# Side-chain replacements in a minibinder against an ASCH domain-containing protein

The target is an ASCH domain-containing protein, modelled with this sequence: MSNAHVGPIVFADATARAQLENHGEVVTFRASERTTGDTWWRTSRTGPKEGDCRVEHIDAVDPTDTGALESYRKLSGFASVDDWQAAIRELNGEMDTAHLYRVVTDSTNGSD

The starting minibinder is: NEFEEYGYEHMSPFERRFERFGNRFFRRFSRLYRRGRMSLREIRREFRRELRRAFPGNEEAEEQKDDYFDDFKQELIFGQ

Modelled complex:
């Protein structure tokens, strides 16, 4: 089983990062499949650990399919599917498949 | 001065080595990208080549390579 070697995940995208920080959960997109399981996250690869998290693959969608993205938009942190699609296209200019991952922090029920 | 502690003490020896490799790669190739000297496709090809040299036959590194490169792109594009 390969769960032991999940590398850290970077949330340089302020929109997705804010969703993760504020709600403890985000759906984020990546151009390629990535490892899943328990790991940690940071805002940059040269920055400190921000916290522990878990990464789960939940879907692979056509990023031009607005209906498919609308199903996940609330958890993406984006205010509209158009904004989310712009971010996906900026990173995936060659491929039309977005891999969607649910990332959950270890943050407790501290609701401050 | 470039070598800062970034909370790596909880990492395995592989994770530390991979992170140091990735940080050196990012510093070198982000400059080439920003100066228009290399495309992301060319940088991805160089990444895979250098990864195989640094971690030959390493299954952990092969599993992490796409994770790293997706995060590399995020940092390069959104990290301004």
């Amino acid at each position: 089983m390969s769960n032991a070697h999940v590398g850290p995940i970077v949330f340089a995208d302020a929109t997705a990062r804010a969703q993760l920080e504020n709600h403890g959960e985000v759906v984020t997109f990546r151009a390629s499949e990535r490892t899943t399981g328990d790991t940690w996250w940071r805002t940059s690869r040269t920055g400190p650990k921000e916290g522990d998290c878990r990464v789960e693959h939940i879907d692979a969608v056509d990023p031009t399919d607005t209906g498919a993205l609308e199903s996940y938009r609330k958890l993406s942190g984006f205010a509209s599917v158009d904004d989310w699609q712009a971010a996906i296209r900026e990173l995936n200019g060659e491929m039309d498949t977005a891999h969607l991952y649910r990332v959950v922090t270890d943050s407790t029920n501290g609701s401050d | 001065n470039e070598f800062e502690e970034y909370g790596y003490e909880h990492m395995s020896p592989f994770e530390r080595r991979f992170e140091r490799f990735g940080n050196r790669f990012f510093r070198r190739f982000s400059r080439l990208y920003r100066r228009g000297r290399m495309s992301l496709r060319e940088i991805r090809r160089e990444f895979r080549r250098e990864l195989r040299r640094a971690f030959p036959g390493n299954e952990e590194a092969e599993e992490q390579k796409d994770d790293y490169f997706d995060d590399f792109k995020q940092e390069l594009i959104f990290g301004q």

All structures and binding outcomes here are computed predictions, with no affinity measurements behind them.

## 1. R44->Y

Binder R44, in helix 2, has no lasting contact with the target. What does R44->Y do to the complex?

Result: Predicted stability is essentially unchanged. Tyrosine finds no steady partner either, so this position probably lies outside the interface. The starting design remains the parent sequence, the best design so far and the basis for the next trial.

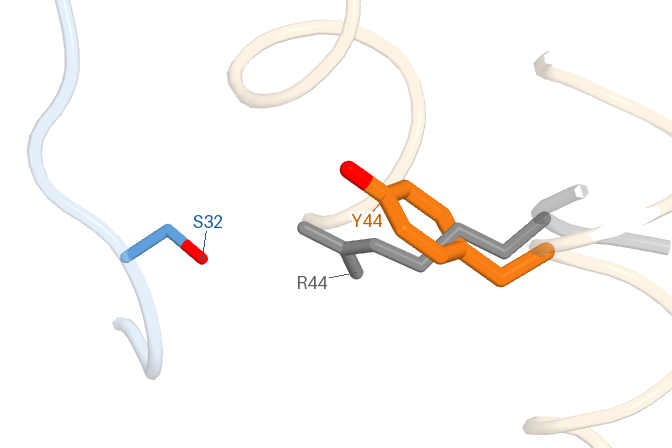
R44->Y is shown with target S32, the old side chain in gray, the new one in orange and the target in blue. Here and below, any dashes link polar atoms that lie close in one sampled model; a bond that most other predictions lack is treated as absent in the text.

## 2. E75->I

In helix 3, binder E75 rests against target S44 and hydrogen-bonds to the backbone of target R45. How does the hydrophobic replacement E75->I fare?

Result: It is predicted to destabilize the complex and is dropped. The variant has no reliable binding pose, so its contacts are unknown. An isoleucine side chain cannot accept a hydrogen bond, which may explain the loss.

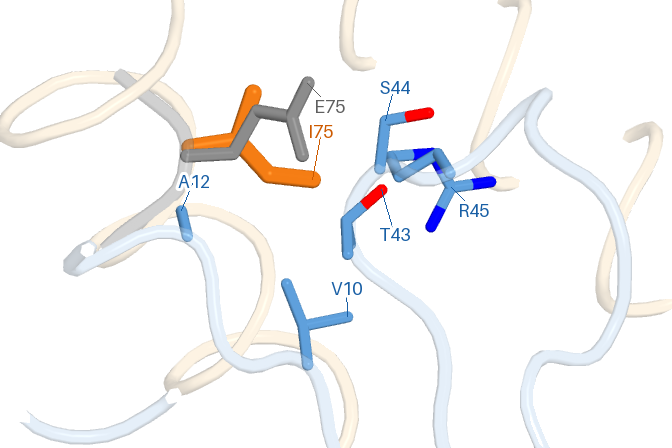
E75->I is shown with target V10, A12, T43, S44 and R45.

## 3. F78->H

Binder F78, near the end of helix 3, lies against target A12, D13 and L91. What happens when F78->H supplies a smaller, more polar ring?

Result: The complex is predicted to be destabilized, and the parent sequence stands. No dependable pose emerges. Histidine may give up nonpolar contact without offering a strong polar interaction in return.

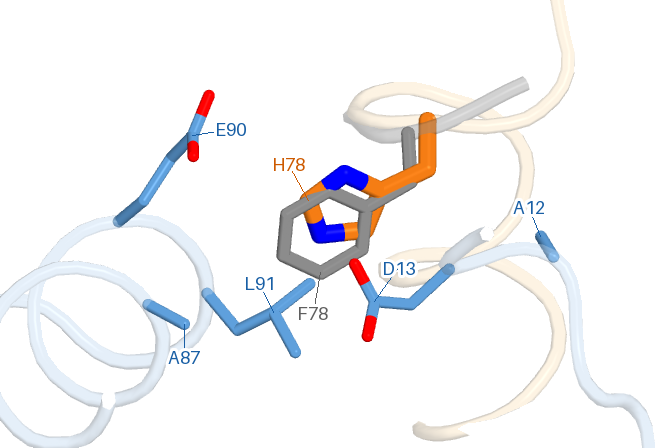
F78->H appears with target A12, D13, A87, E90 and L91.

## 4. M11->V/G79->F

Both positions are in binder loops: M11 leans on target W40, while G79 only grazes target A12. What follows from M11->V/G79->F?

Result: The pair is predicted to destabilize the complex, and neither replacement is kept. The binder cannot be placed with confidence. Valine may be too short to reach the tryptophan, or phenylalanine too bulky for the glycine's place, but this trial cannot separate the two.

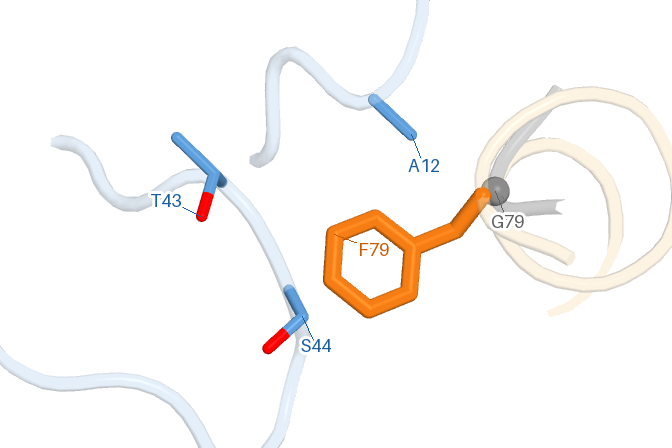
G79->F is shown with target A12, T43 and S44.

## 5. E63->F/D67->Q

In helix 3, binder E63 brushes target S2 and T35. Binder D67 sits against target R34 and T35, with a salt bridge to the arginine and hydrogen bonds to the threonine's backbone and side chain. What is the effect of removing both charges with E63->F/D67->Q?

Result: The modelled complex is about as stable as before, so the parent sequence stays. Binder F63 rests on target T35, and binder Q67 preserves the hydrogen bonds but not the salt bridge. Binder Q74 gains contact with target A12, while binder D71 loses its bonds to target V10 and R34. Gains and losses may cancel.

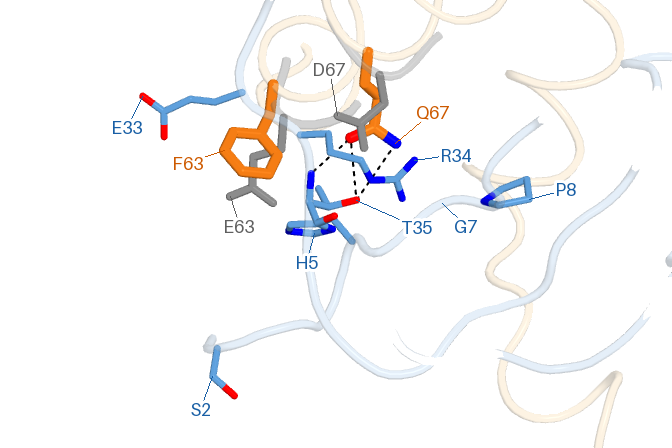
E63->F/D67->Q appears with target residues including S2, H5, R34 and T35.

## 6. F78->R

The ring of binder F78 contacts target A12, D13 and L91. What does F78->R, a long chain with a positive tip, make of this site?

Result: It is predicted to stabilize the complex greatly, and this variant becomes the parent sequence. Binder R78 lies against target D13, A87 and L91 and forms salt bridges with target D13 and E90. Farther off, binder E19 gains a backbone hydrogen bond to target R45, though binder D71 loses its salt bridge to target R34. Arginine probably suits this mixed patch because its stem packs while its tip pairs with the acids, something the shorter, mostly neutral histidine would struggle to do.

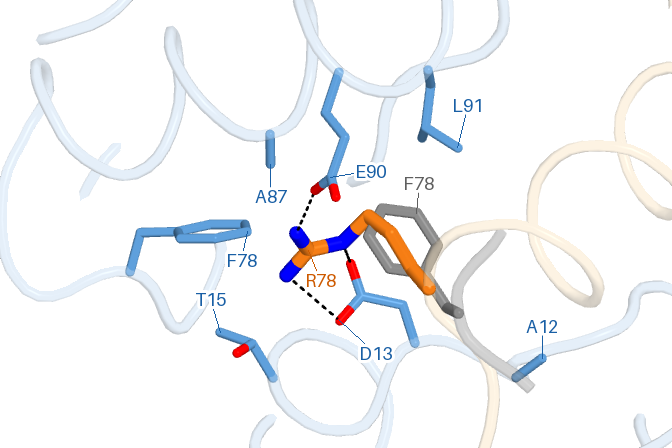
Binder F78->R is shown with target residues including D13, A87, E90 and L91.

## 7. G7->W/R78->V

Binder G7, in a loop, scarcely reaches target K49, while binder R78 bridges target D13 and E90. How does the complex respond to G7->W/R78->V?

Result: Strong destabilization is predicted, with no trustworthy pose, and the pair is discarded. Valine cannot form the arginine's salt bridges, a likely cause, although a bulky tryptophan in the loop could also contribute.

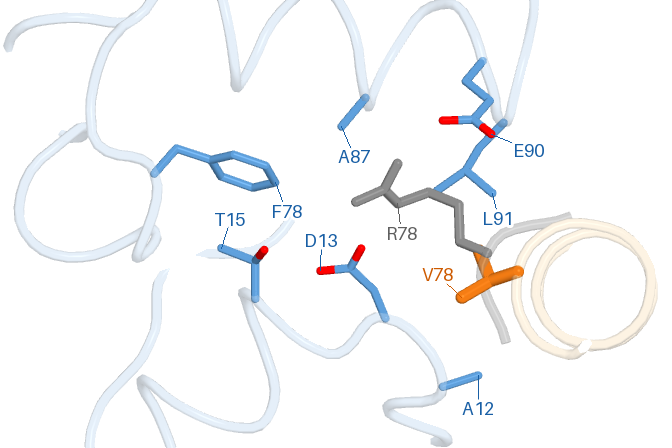
R78->V appears with target residues including D13, A87, E90 and L91.

## 8. D67->A

Binder D67 pairs with target R34 and hydrogen-bonds to target T35. What happens when D67->A trims it to a methyl group?

Result: This is predicted to destabilize the complex severely, so aspartate stays. Alanine still touches target R34 but makes none of the polar bonds, and binder Q74 loses contacts with target V10 and F11. Glutamine kept the bonds to target T35 and was tolerated in trial 5, so these may matter more than the charge, though that trial involved a second replacement and an earlier parent sequence.

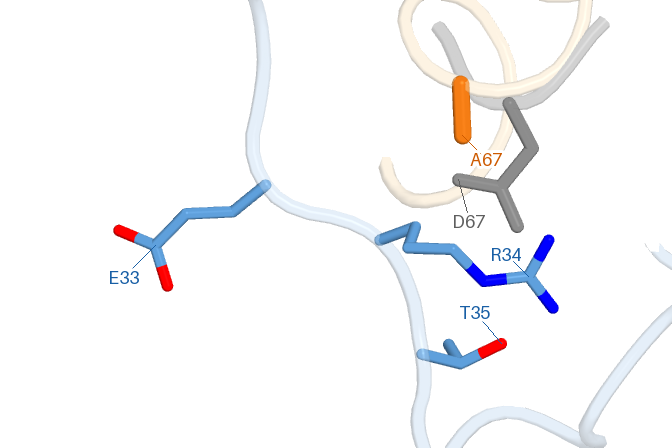
D67->A is shown with target E33, R34 and T35.

## 9. E63->P/E75->K

Binder E63 lightly touches target N3, A4 and T35. Binder E75 sits against target A12 and S44, hydrogen-bonding to that serine and to the backbone of target R45. Where does E63->P/E75->K lead?

Result: The pair is predicted to destabilize the complex sharply and is not carried forward. No convincing pose is found. Proline may disrupt helix 3, and lysine puts a positive hydrogen-bond donor where an acceptor was. Either or both could be responsible.

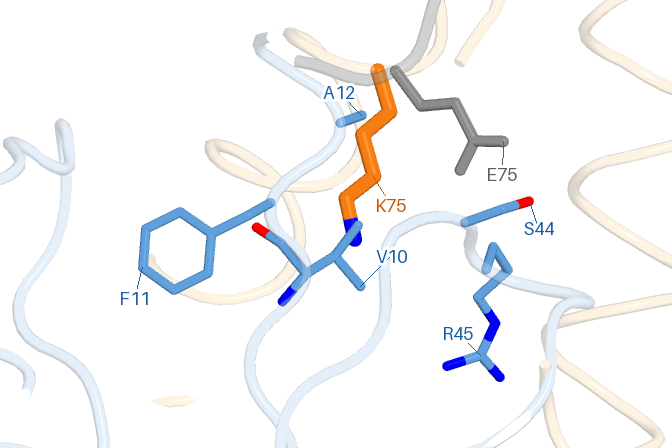
E75->K, with the variant laid onto the parent sequence's pose, appears with target V10, F11, A12, S44 and R45.

## 10. E19->F/D67->E

Binder E19, in helix 1, forms salt bridges with target R42 and R45 and a backbone hydrogen bond to the latter. Binder D67 bonds to target R34 and T35. What comes of E19->F/D67->E, which removes one acid and lengthens the other?

Result: Together they are predicted to stabilize the complex, and both enter the parent sequence. Binder F19 gives up the salt bridges and settles on target P8, while binder E67 keeps the aspartate's interactions. In the binder's first loop, E5 now touches target T46, and Y6 gains backbone hydrogen bonds with target R42 and T46. A ring against proline and a better-seated loop may outweigh the losses, which include hydrogen bonds to target H5 and V10, but neither replacement can be credited alone.

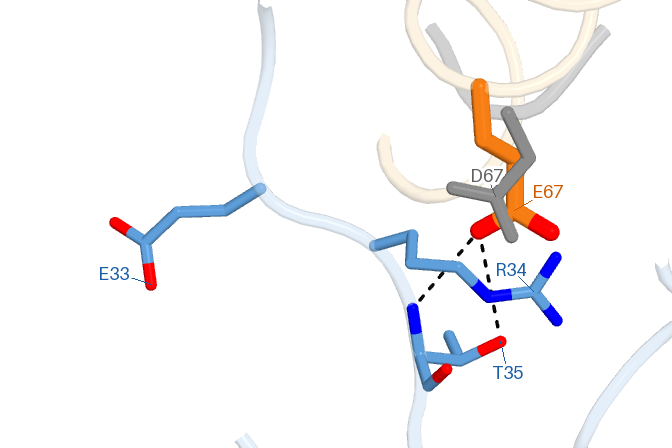
D67->E is shown with target E33, R34 and T35.

## 11. H10->N

Binder H10 rests on target W40 and K49 from the first loop. What changes with H10->N, which is polar but has no ring?

Result: A large destabilization is predicted, and histidine is retained. Binder N10 still touches target W40 and adds a backbone hydrogen bond to it, but contact with target K49 disappears. So do the links from binder E5 to target T46 and from binder Y6 to target R42. The ring may therefore help position the whole loop.

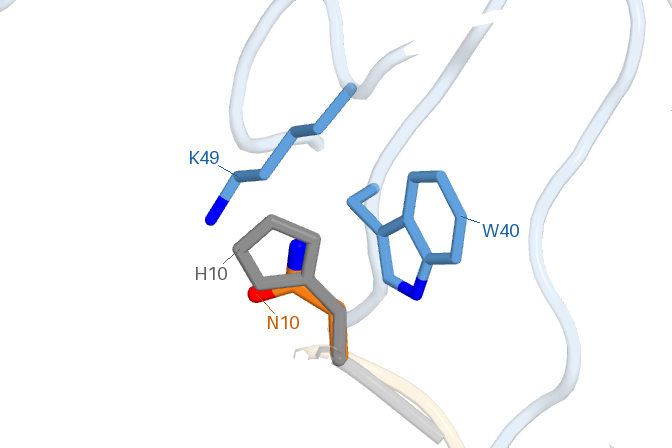
H10->N appears with target W40 and K49.

## 12. E5->F/Y68->E

Binder loop residue E5 touches target T46. Binder Y68, in helix 3, lies against target R45 and hydrogen-bonds to it. How does E5->F/Y68->E turn out?

Result: The replacements are predicted to destabilize the complex heavily and are set aside. The pose is too uncertain to read. Glutamate might pair with arginine in principle, but it lacks tyrosine's broad packing surface. That loss, the change in the loop, or both may account for the outcome.

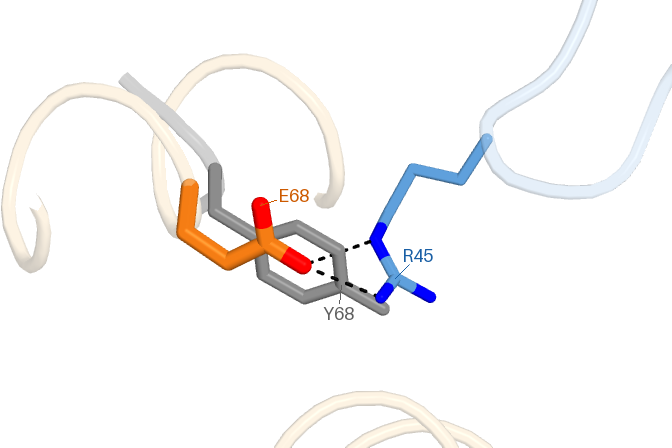
Y68->E is shown with target R45.

## 13. E63->F

Binder E63 now makes only glancing contact with target S2. What does E63->F do by itself?

Result: It leaves predicted stability about the same and is not adopted. As in trial 5, the ring lies on target T35, but this extra contact appears to add little.

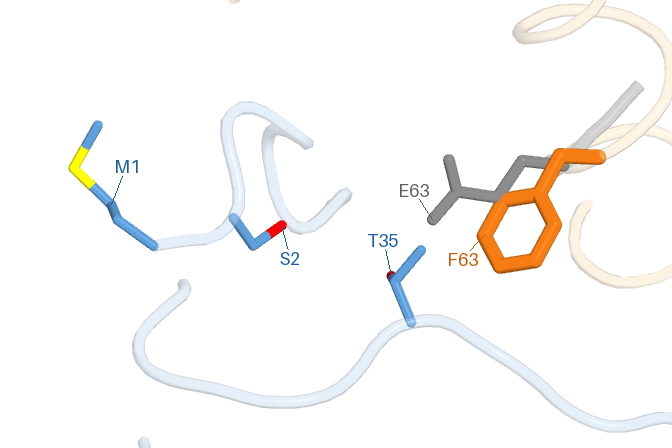
E63->F appears with target M1, S2 and T35.

## 14. E75->F

Binder E75 now lies against target A12, S44 and R45, with a salt bridge to the arginine and a hydrogen bond to its backbone. What does the aromatic replacement E75->F bring?

Result: The prediction is a strongly destabilized complex without a reliable pose, so the parent sequence holds. Like isoleucine, phenylalanine cannot make the glutamate's polar bonds, which suggests that hydrophobic bulk is no substitute here.

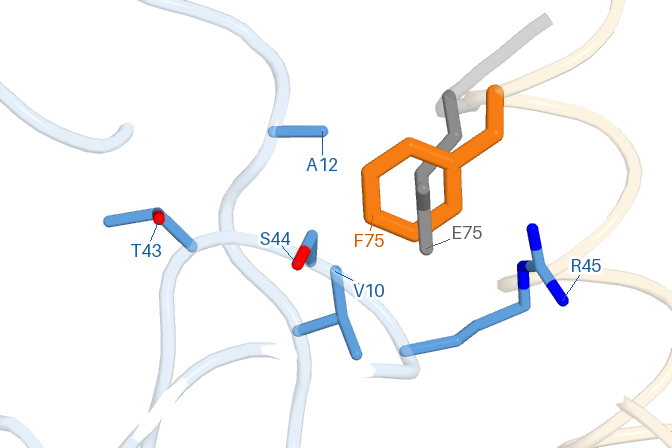
E75->F, with the variant laid onto the parent sequence's pose, appears with target V10, A12, T43, S44 and R45.

## 15. E15->Q/R16->Q

In helix 1, binder E15 touches and hydrogen-bonds to target H5, while binder R16 has no persistent target partner. What happens when E15->Q/R16->Q makes both neutral?

Result: The pair is predicted to stabilize the complex and joins the parent sequence. Binder Q15 trades target H5 for a hydrogen bond to the backbone of target A4, and binder Q16 remains unengaged. Binder E67 gains packing against target T35, and binder D71 a salt bridge to target R30. A small shift in seating may be the cause, but the contacts do not reveal which replacement matters.

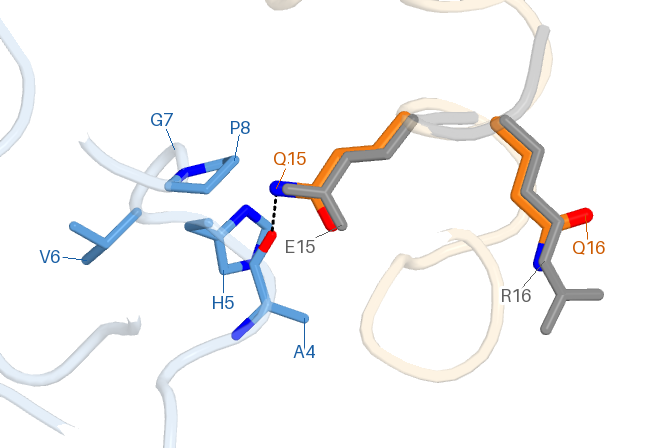
E15->Q/R16->Q is shown with target A4, H5, V6, G7 and P8.

## 16. E75->K

Binder E75 touches target A12 and S44 and bonds to both the backbone and the charged tip of target R45. What is the effect of E75->K alone?

Result: It is predicted to destabilize the complex greatly, no dependable pose emerges, and glutamate stays. Lysine is thus damaging even without the proline of trial 9. Repulsion from target R45 may contribute, but isoleucine and phenylalanine also fare poorly, so loss of the carboxylate is the likelier common cause.

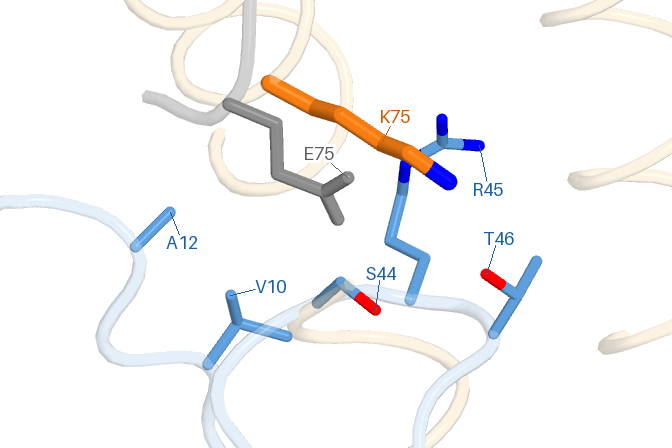
E75->K, with the variant laid onto the parent sequence's pose, appears with target V10, A12, S44, R45 and T46.

## What this target wants from a binder

The best design carries E15->Q/R16->Q/E19->F/D67->E/F78->R and is predicted to form a far more stable complex than the starting design, with a confidently modelled interface.

Its sequence is: NEFEEYGYEHMSPFQQRFFRFGNRFFRRFSRLYRRGRMSLREIRREFRRELRRAFPGNEEAEEQKDEYFDDFKQELIRGQ

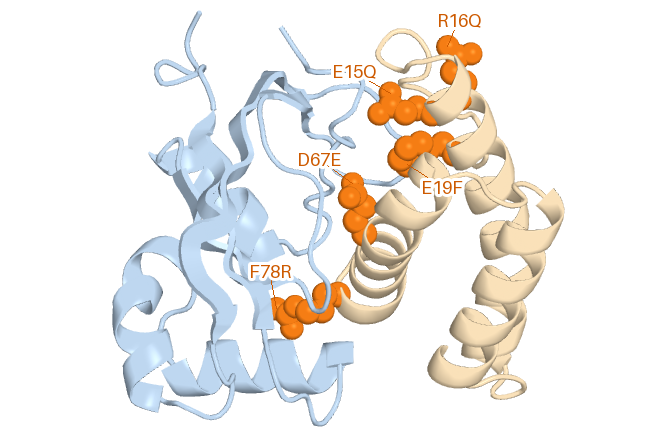
The final complex shows the target in pale blue and the binder in pale orange, with side chains that differ from the start as orange spheres.

The predictions favor a largely polar interface carried by binder helix 3. Position 78 does best with arginine, which reaches target D13 and E90 while lying against target A87 and L91. Position 75 calls for glutamate to engage target R45. Position 67 favors a side chain that hydrogen-bonds to target T35, and an acid there also pairs with target R34. Binder Y68, D71 and Q74 add contacts with target R45, R30 and the V10 to D13 loop, respectively, though none is tested alone.

Outside that helix, the predictions favor histidine at binder position 10, against target W40 and K49. Binder F19 on target P8 and glutamines at binder positions 15 and 16 are supported only as parts of paired replacements. Aromatic rings at binder positions 44 and 63 make little difference.

The replacements to avoid, by these predictions, are hydrophobic or positive side chains at binder position 75, alanine at 67, asparagine at 10, and those that give up the long, positive side chain at 78.